Substitutions in a nanobody against an Amycolatopsis magusensis recombinase family protein

Target, a recombinase family protein from Amycolatopsis magusensis: MQSPPCKQAFGYLQVKADSPDEVVQQTEHALREFAADHDLQLTDLFFDDGTGSRQAFDAMVIELQQQRTTHVLVPSMRHFARNPLLQNMMLDRLRHAADAQVLELFDEETS

Starting nanobody, numbered sequentially along the chain: DVQLVESGGGLVQPGGSLRLSCAASESISSIYLLAWYRQGPGEQRELVAVIDKDDNALYADSVKGRFTISRDNAKNMVYLLMSNLRPEDTAVYYCNREEIPPWGQGTQVTVSS

Predicted starting complex, target first:
């Protein structure tokens, strides 16, 4: 018997050219485990190369709209940007363009 | 790879205005975010304004209503129009694409009576 479908989620990671493959793989594994724990299926990953082009972010916004996916997973907001104002701008873009929310794996401010 | 050169700084009185310019060595049309930062004496560099490819802009609370960021992709220019300047706006101002080195030399803005 097929399981009921989970809601889809996308993952967004900053991976620079010199990032260790093992760390990237561990992070991808952690995202999949987090998705499963929240009744989400991680269906696509988008990799930002750290150059400032944001081509991966723009592509993710388009794909969120096309697939009507409303969940994005990141290890932390630093994978979007280091500066909180830039983080907020990107969050606002996700909400307004795709009605999407962001979940952090390492959100230490839950208490 | 993309060089960003700041200009337009100077000495102004409180309440005055300046327009800063940022010239890019290559096309900026594909660069999603462009931003102005500033670093005052003894302070860390802080983001002042950011603009995306669709001309949506955000501002630090300290400059909202007084500063306007804009971009002209045809001229490969980013601008910061600063009005109603205050002494606390004194800083070296930098143009960058999201805090990615290398930083330019910046342009000094000094607001003093």
């Amino acid at each position: 018997m097929q399981s009921p479908p989970c809601k889809q989620a996308f993952g967004y990671l900053q991976v620079k050219a010199d990032s260790p493959d093992e760390v990237v793989q561990q992070t991808e594994h952690a995202l999949r485990e987090f998705a499963a724990d929240h009744d989400l299926q991680l269906t696509d990953l988008f990799f930002d190369d750290g150059t400032g082009s944001r081509q991966a972010f723009d592509a993710m916004v388009i794909e969120l709209q096309q697939q009507r996916t409303t969940h994005v997973l990141v290890p932390s907001m630093r994978h979007f940007a280091r500066n909180p104002l830039l983080q907020n701008m990107m969050l606002d873009r996700l909400r307004h363009a795709a009605d999407a929310q962001v979940l952090e794996l390492f959100d230490e401010e839950t208490s | 790879d993309v060089q960003l050169v700041e200009s337009g700084g100077g000495l102004v009185q409180p309440g005055g205005s300046l327009r800063l310019s940022c010239a890019a060595s290559e096309s900026i049309s594909s660069i999603y975010l462009l931003a102005w930062y500033r670093q005052g004496p003894g302070e860390q560099r802080e983001l002042v304004a950011v603009i995306d490819k669709d001309d949506n802009a955000l501002y630090a609370d300290s400059v909202k209503g007084r500063f306007t960021i804009s971009r002209d992709n045809a001229k490969n220019m980013v601008y910061l129009l600063m009005s109603n300047l205050r002494p606390e706006d004194t800083a070296v101002y930098y143009c960058n694409r999201e805090e990615i080195p290398p930083w330019g030399q910046g342009t000094q803005v000094t607001v003093s009576s």

All structures and binding outcomes here are predictions from modeled complexes, not measurements.

1. V50->I lengthens a CDR2 side chain that rests against the target's helical residues L86 and M89. The variant shows reduced predicted binding relative to the starting design, which serves as the template. No reliable pose emerges, so the contacts offer no explanation, though there may be little room for an extra carbon here.

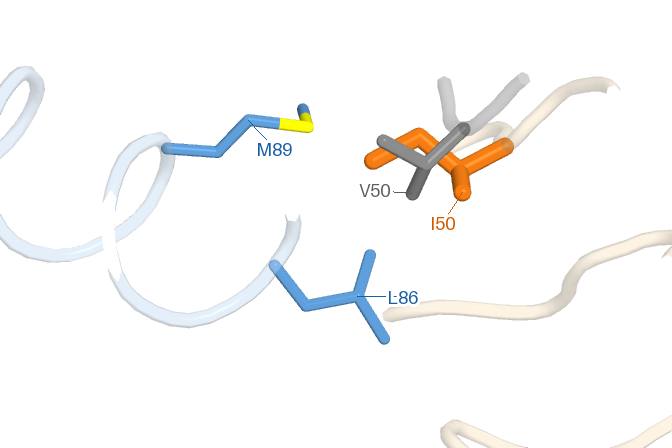
V50->I beside target L86 and M89, with the old side chain in gray, the new one in orange and target residues in blue. Dashes in these pictures mark polar contacts in a single prediction; only those that persist from model to model count as bonds in the text.

2. S30->K replaces a CDR1 serine that only grazes target S53. Once it is made, the predicted interaction is about as strong as in the template. The variant cannot be placed on the target with confidence, leaving the lysine's role unclear, and the template keeps S30.

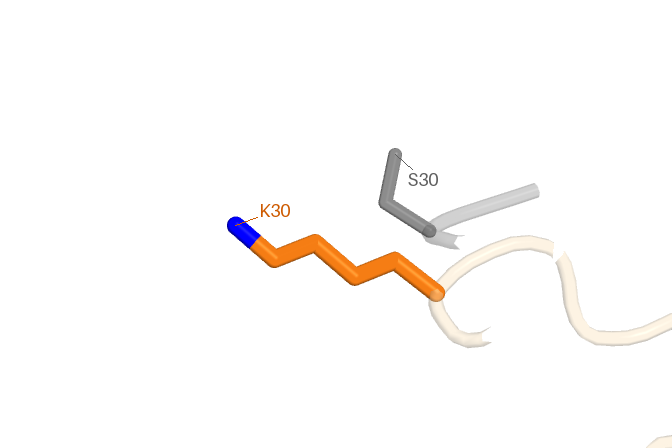
S30->K, with no target residue near enough to be drawn.

3. E98->F replaces a CDR3 glutamate that forms a salt bridge with target R54 and lies against target L86. In terms of predicted binding, this is a step backward from the template. The model gives no dependable pose, but phenylalanine cannot form a salt bridge, and losing that pairing is a plausible cause. E98 stays.

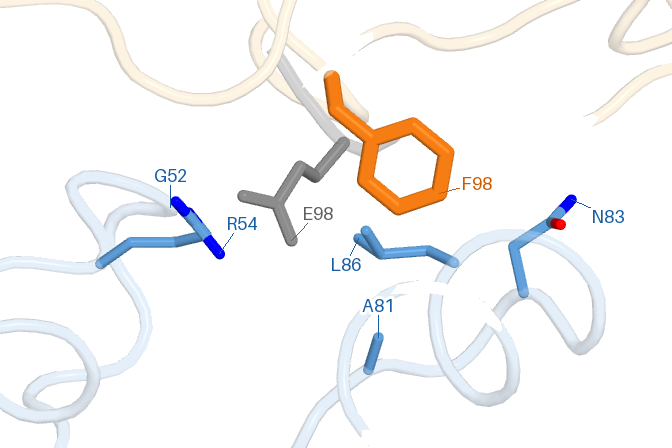
E98->F with target G52, R54, A81, N83 and L86.

4. Y32->R changes a CDR1 tyrosine that packs against target R54, F57 and D58, hydrogen-bonds to target R93, and makes a backbone-to-backbone hydrogen bond with target S53. The binder ends up binding worse in the prediction, and Y32 stays. The new pose is uncertain. Giving up the ring and bringing a positive charge near the target's arginines could both contribute.

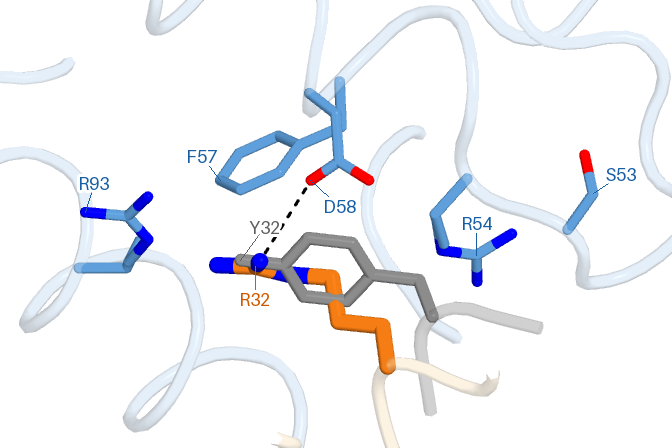
Y32->R with target S53, R54, F57, D58 and R93.

5. R97->I replaces a CDR3 arginine that hydrogen-bonds to the backbone of T51, in a target loop. For the modeled complex, the change is roughly affinity-neutral. Isoleucine rests against target G52 instead, while binder Y32 loses its contact with target D58 and its hydrogen bond to target R93. Either the new packing offsets these losses or they matter little. The template keeps R97.

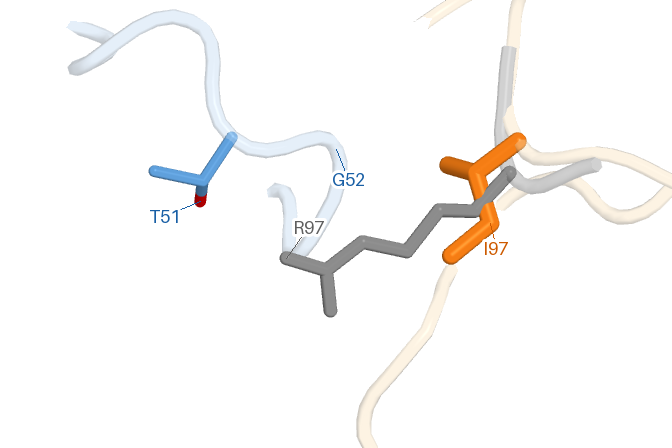
R97->I with target T51 and G52.

6. D52->H changes a CDR2 aspartate that lies against target M89. Introduced into the template, it produces a loss in predicted binding and is dropped. Without a trustworthy pose the cause remains open, although the bulkier ring may fit poorly beside the methionine.

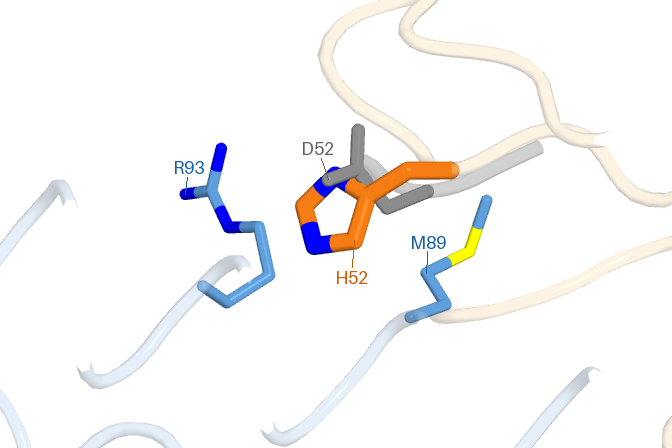
D52->H with target M89 and R93.

7. Y59->Q replaces a CDR2 tyrosine in marginal contact with target L85. The variant shows essentially unchanged predicted binding. Glutamine is just as peripheral, and the hydrogen bond from binder R97 to the target T51 backbone disappears, suggesting that neither the ring nor that bond contributes much. The template keeps Y59.

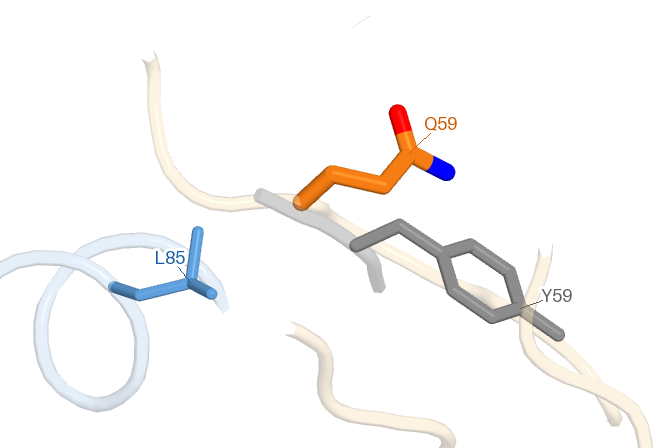
Y59->Q with target L85.

8. D54->Y replaces a CDR2 aspartate that forms a salt bridge with R93, on a target helix. Once it is made, the predicted interaction is greatly strengthened, and this variant becomes the template. Tyrosine both hydrogen-bonds to target R93 and packs against it. That packing may help, but so may removing a negative charge near target D58, and this variant alone cannot separate the two. A salt bridge is not necessarily the most favorable use of a position.

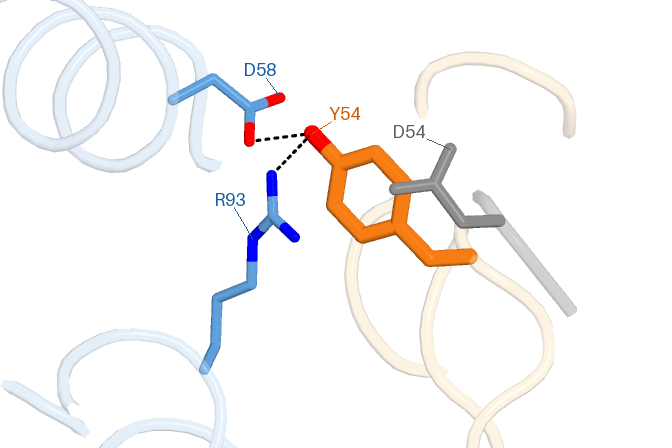
D54->Y with target D58 and R93.

9. L58->F enlarges a CDR2 leucine that sits against target L85, N88 and M89. In terms of predicted binding, it is a step down from the template, so L58 stays. Phenylalanine still meets target L85 and M89 but trades N88 for D92. The rigid ring probably suits this surface less well, and it brings a nonpolar group up to a carboxylate that prefers water.

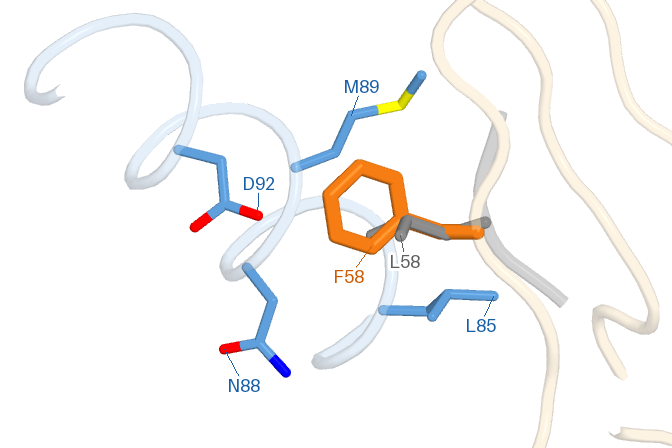
L58->F with target L85, N88, M89 and D92.

10. L33->F enlarges a CDR1 leucine that touches target M89 and M90. The binder ends up with better predicted binding, and the substitution joins Y54 in the template. Phenylalanine keeps both methionine contacts and also reaches target R54 and L86, so it likely fills this largely hydrophobic patch more completely. The gain comes even though binder V50 loses touch with target L85, binder L58 with target N88, and binder Y54 no longer hydrogen-bonds to target R93.

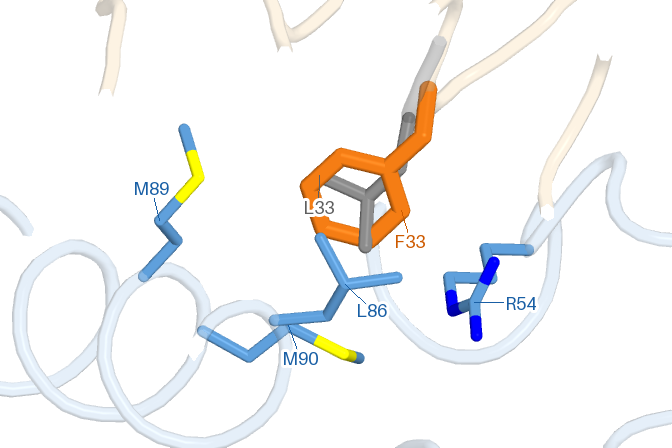
L33->F with target R54, L86, M89 and M90.

11. V50->G removes the binder side chain that lies against target L86 and M89. For the modeled complex, this is a strongly affinity-reducing change, and V50 stays. Glycine makes no stable contact with the target, and binder F33 loses its hold on target R54 and M90. Valine therefore seems both to cover the hydrophobic surface and to support the phenylalanine. With isoleucine also disfavored, the site appears sensitive to size in both directions.

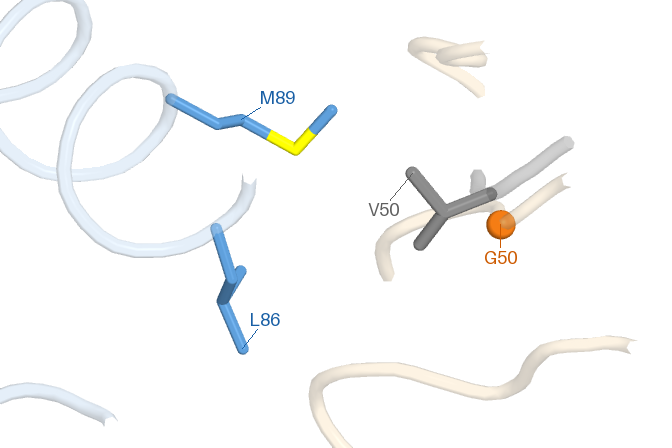
V50->G with target L86 and M89.

12. E98->I replaces the binder glutamate that pairs with target R54 and touches target L86. Introduced into the template, it produces a large loss in predicted binding and is dropped. Isoleucine keeps the L86 contact but not the salt bridge, and a new hydrogen bond from binder E99 to the backbone of target R82 does not make up the difference. Together with E98->F, this points to the charge as the feature that matters.

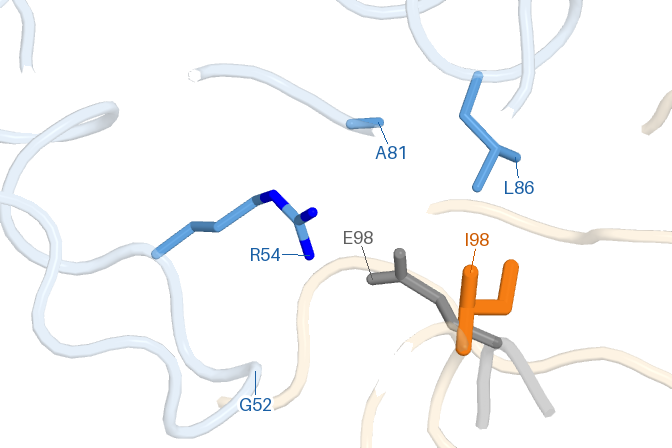
E98->I with target G52, R54, A81 and L86.

13. Y32->L replaces the CDR1 ring, which in the current template lies against target R54 and F57. The variant shows weaker predicted binding, and Y32 stays. Leucine touches the same residues, but binder F33 loses contact with target R54, and the hydrogen bond from binder Y54 shifts from target D58 to R93. A flat ring may fit against arginine and phenylalanine better than a branched chain does, and may help seat the neighboring F33.

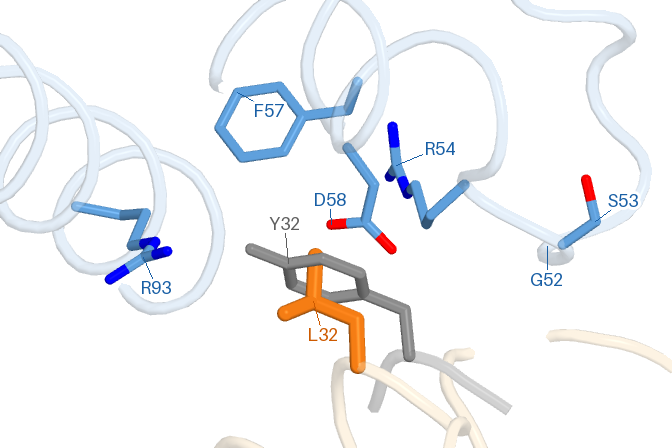
Y32->L with target G52, S53, R54, F57, D58 and R93.

14. Y54->T shrinks the CDR2 tyrosine that now hydrogen-bonds to target D58 and rests against target R93. Once it is made, the predicted interaction is preserved at about the template's level, and Y54 is kept. Threonine only brushes target R93, while binder Y32 regains a hydrogen bond to that arginine. The ring is thus dispensable in this template. The earlier gain may owe more to removing aspartate than to adding tyrosine, although the restored Y32 bond could be compensating.

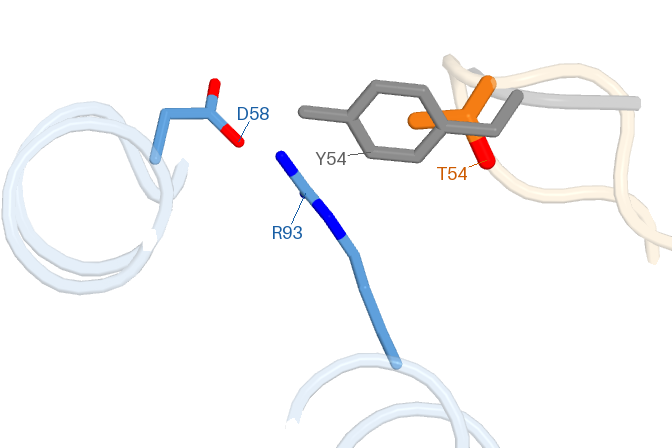
Y54->T with target D58 and R93.

15. R97->D reverses the charge of a CDR3 residue that now only skims target T51. In terms of predicted binding, it is neither a gain nor a loss, and the template keeps R97. Aspartate has the same faint contact. Tolerance of a charge reversal suggests that this position lies at the rim of the interface, without an important charged partner.

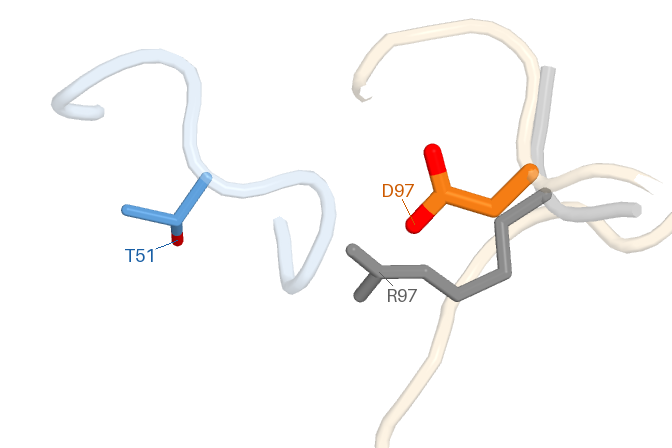
R97->D with target T51.

16. L58->M replaces the binder leucine lying against target L85 and M89. In the model, the binder ends up binding about as well as before, and L58 is kept. Methionine meets the same target residues. Being flexible and close to leucine in size, it can probably follow a surface that the stiffer phenylalanine matches poorly.

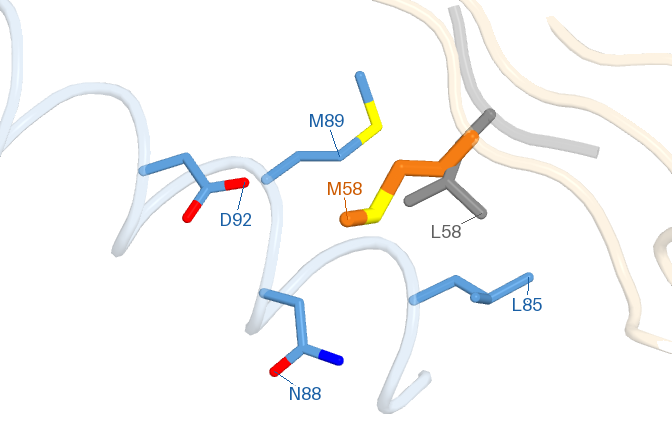
L58->M with target L85, N88, M89 and D92.

17. R97->K keeps the positive charge at the binder position that lightly touches target T51. For the modeled complex, this is an affinity-neutral change, and R97 stays. Lysine forms a hydrogen bond to the T51 backbone with no clear benefit, perhaps because water satisfies that loop equally well. Isoleucine, aspartate and lysine all perform about like arginine here.

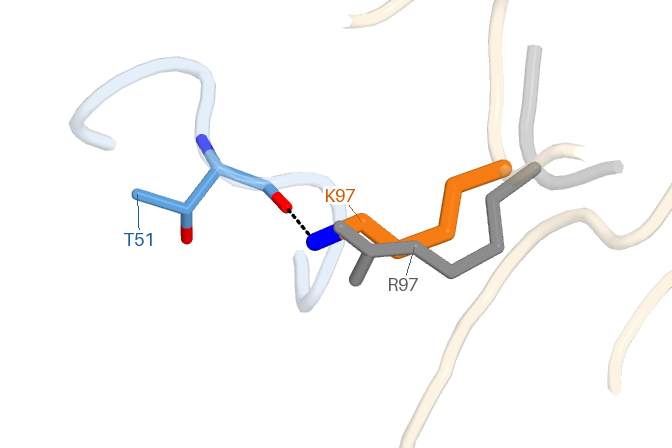
R97->K with target T51.

18. Y32->Q puts a polar amide in place of the binder ring that packs against target R54 and F57. Introduced into the template, it produces a large drop in predicted binding and is not kept. Glutamine touches target R54 but no longer F57. Binder Y54 also loses its hydrogen bond to target D58, while binder L58 regains contact with target N88. The likely cost is the lost packing on F57, perhaps compounded by partly burying a polar group.

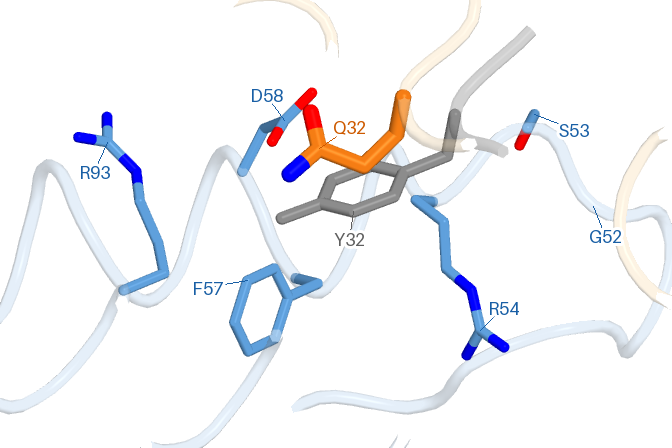
Y32->Q with target G52, S53, R54, F57, D58 and R93.

19. Y32->A trims the same binder tyrosine, which lies against target R54 and F57, to a methyl group. The variant shows reduced predicted binding, and Y32 stays. Alanine keeps contact with target R54 but not F57, and binder Y54 again hydrogen-bonds to target R93 in place of D58. The loss is milder than with glutamine, consistent with an added penalty for the amide. Since leucine reaches F57 and still falls short, the ring's shape probably matters as well as its nonpolar surface.

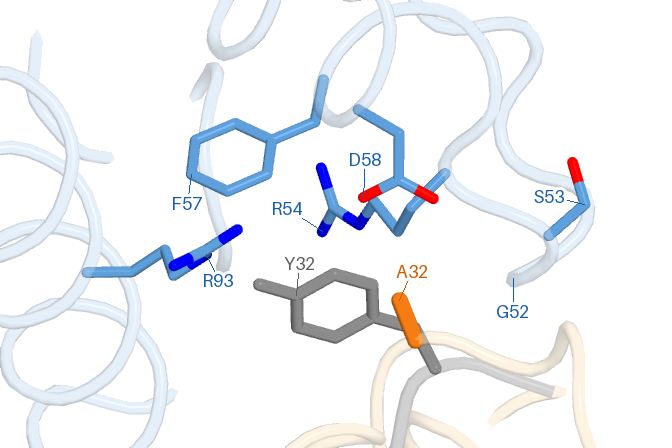
Y32->A with target G52, S53, R54, F57, D58 and R93.

The best design overall is the template from variant 10, carrying D54->Y and L33->F. It is predicted to bind far better than the starting nanobody, with moderate confidence in the modeled interface.

Final sequence: DVQLVESGGGLVQPGGSLRLSCAASESISSIYFLAWYRQGPGEQRELVAVIDKYDNALYADSVKGRFTISRDNAKNMVYLLMSNLRPEDTAVYYCNREEIPPWGQGTQVTVSS

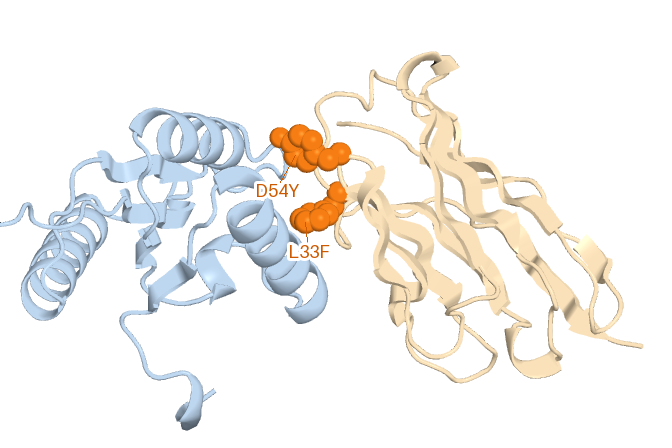
The final complex, with the target in pale blue, the binder in pale orange and the side chains that differ from the start as orange spheres.

For this target, the predictions favor closely fitted nonpolar side chains over the helical patch of L85, L86, M89 and M90. On the binder, that means phenylalanine at 33, valine at 50, and leucine or methionine at 58. Extra bulk is not a general remedy: it helps at 33, but isoleucine at 50, histidine at 52 and phenylalanine at 58 are all disfavored, and emptying position 50 is especially costly.

Beside that patch, the predictions favor tyrosine at binder position 32, against target R54 and F57, over every replacement tried. They also favor glutamate at 98 to pair with target R54, where hydrophobic replacements are best avoided. At binder position 54, near target D58 and R93, an uncharged tyrosine or threonine appears preferable to aspartate. The final model also has framework L47 against target L85 and binder K53 in a salt bridge with target D58, but neither binder residue is varied, so their importance is untested. Binder positions 30, 59 and 97 tolerate the substitutions tried and offer no predicted gain.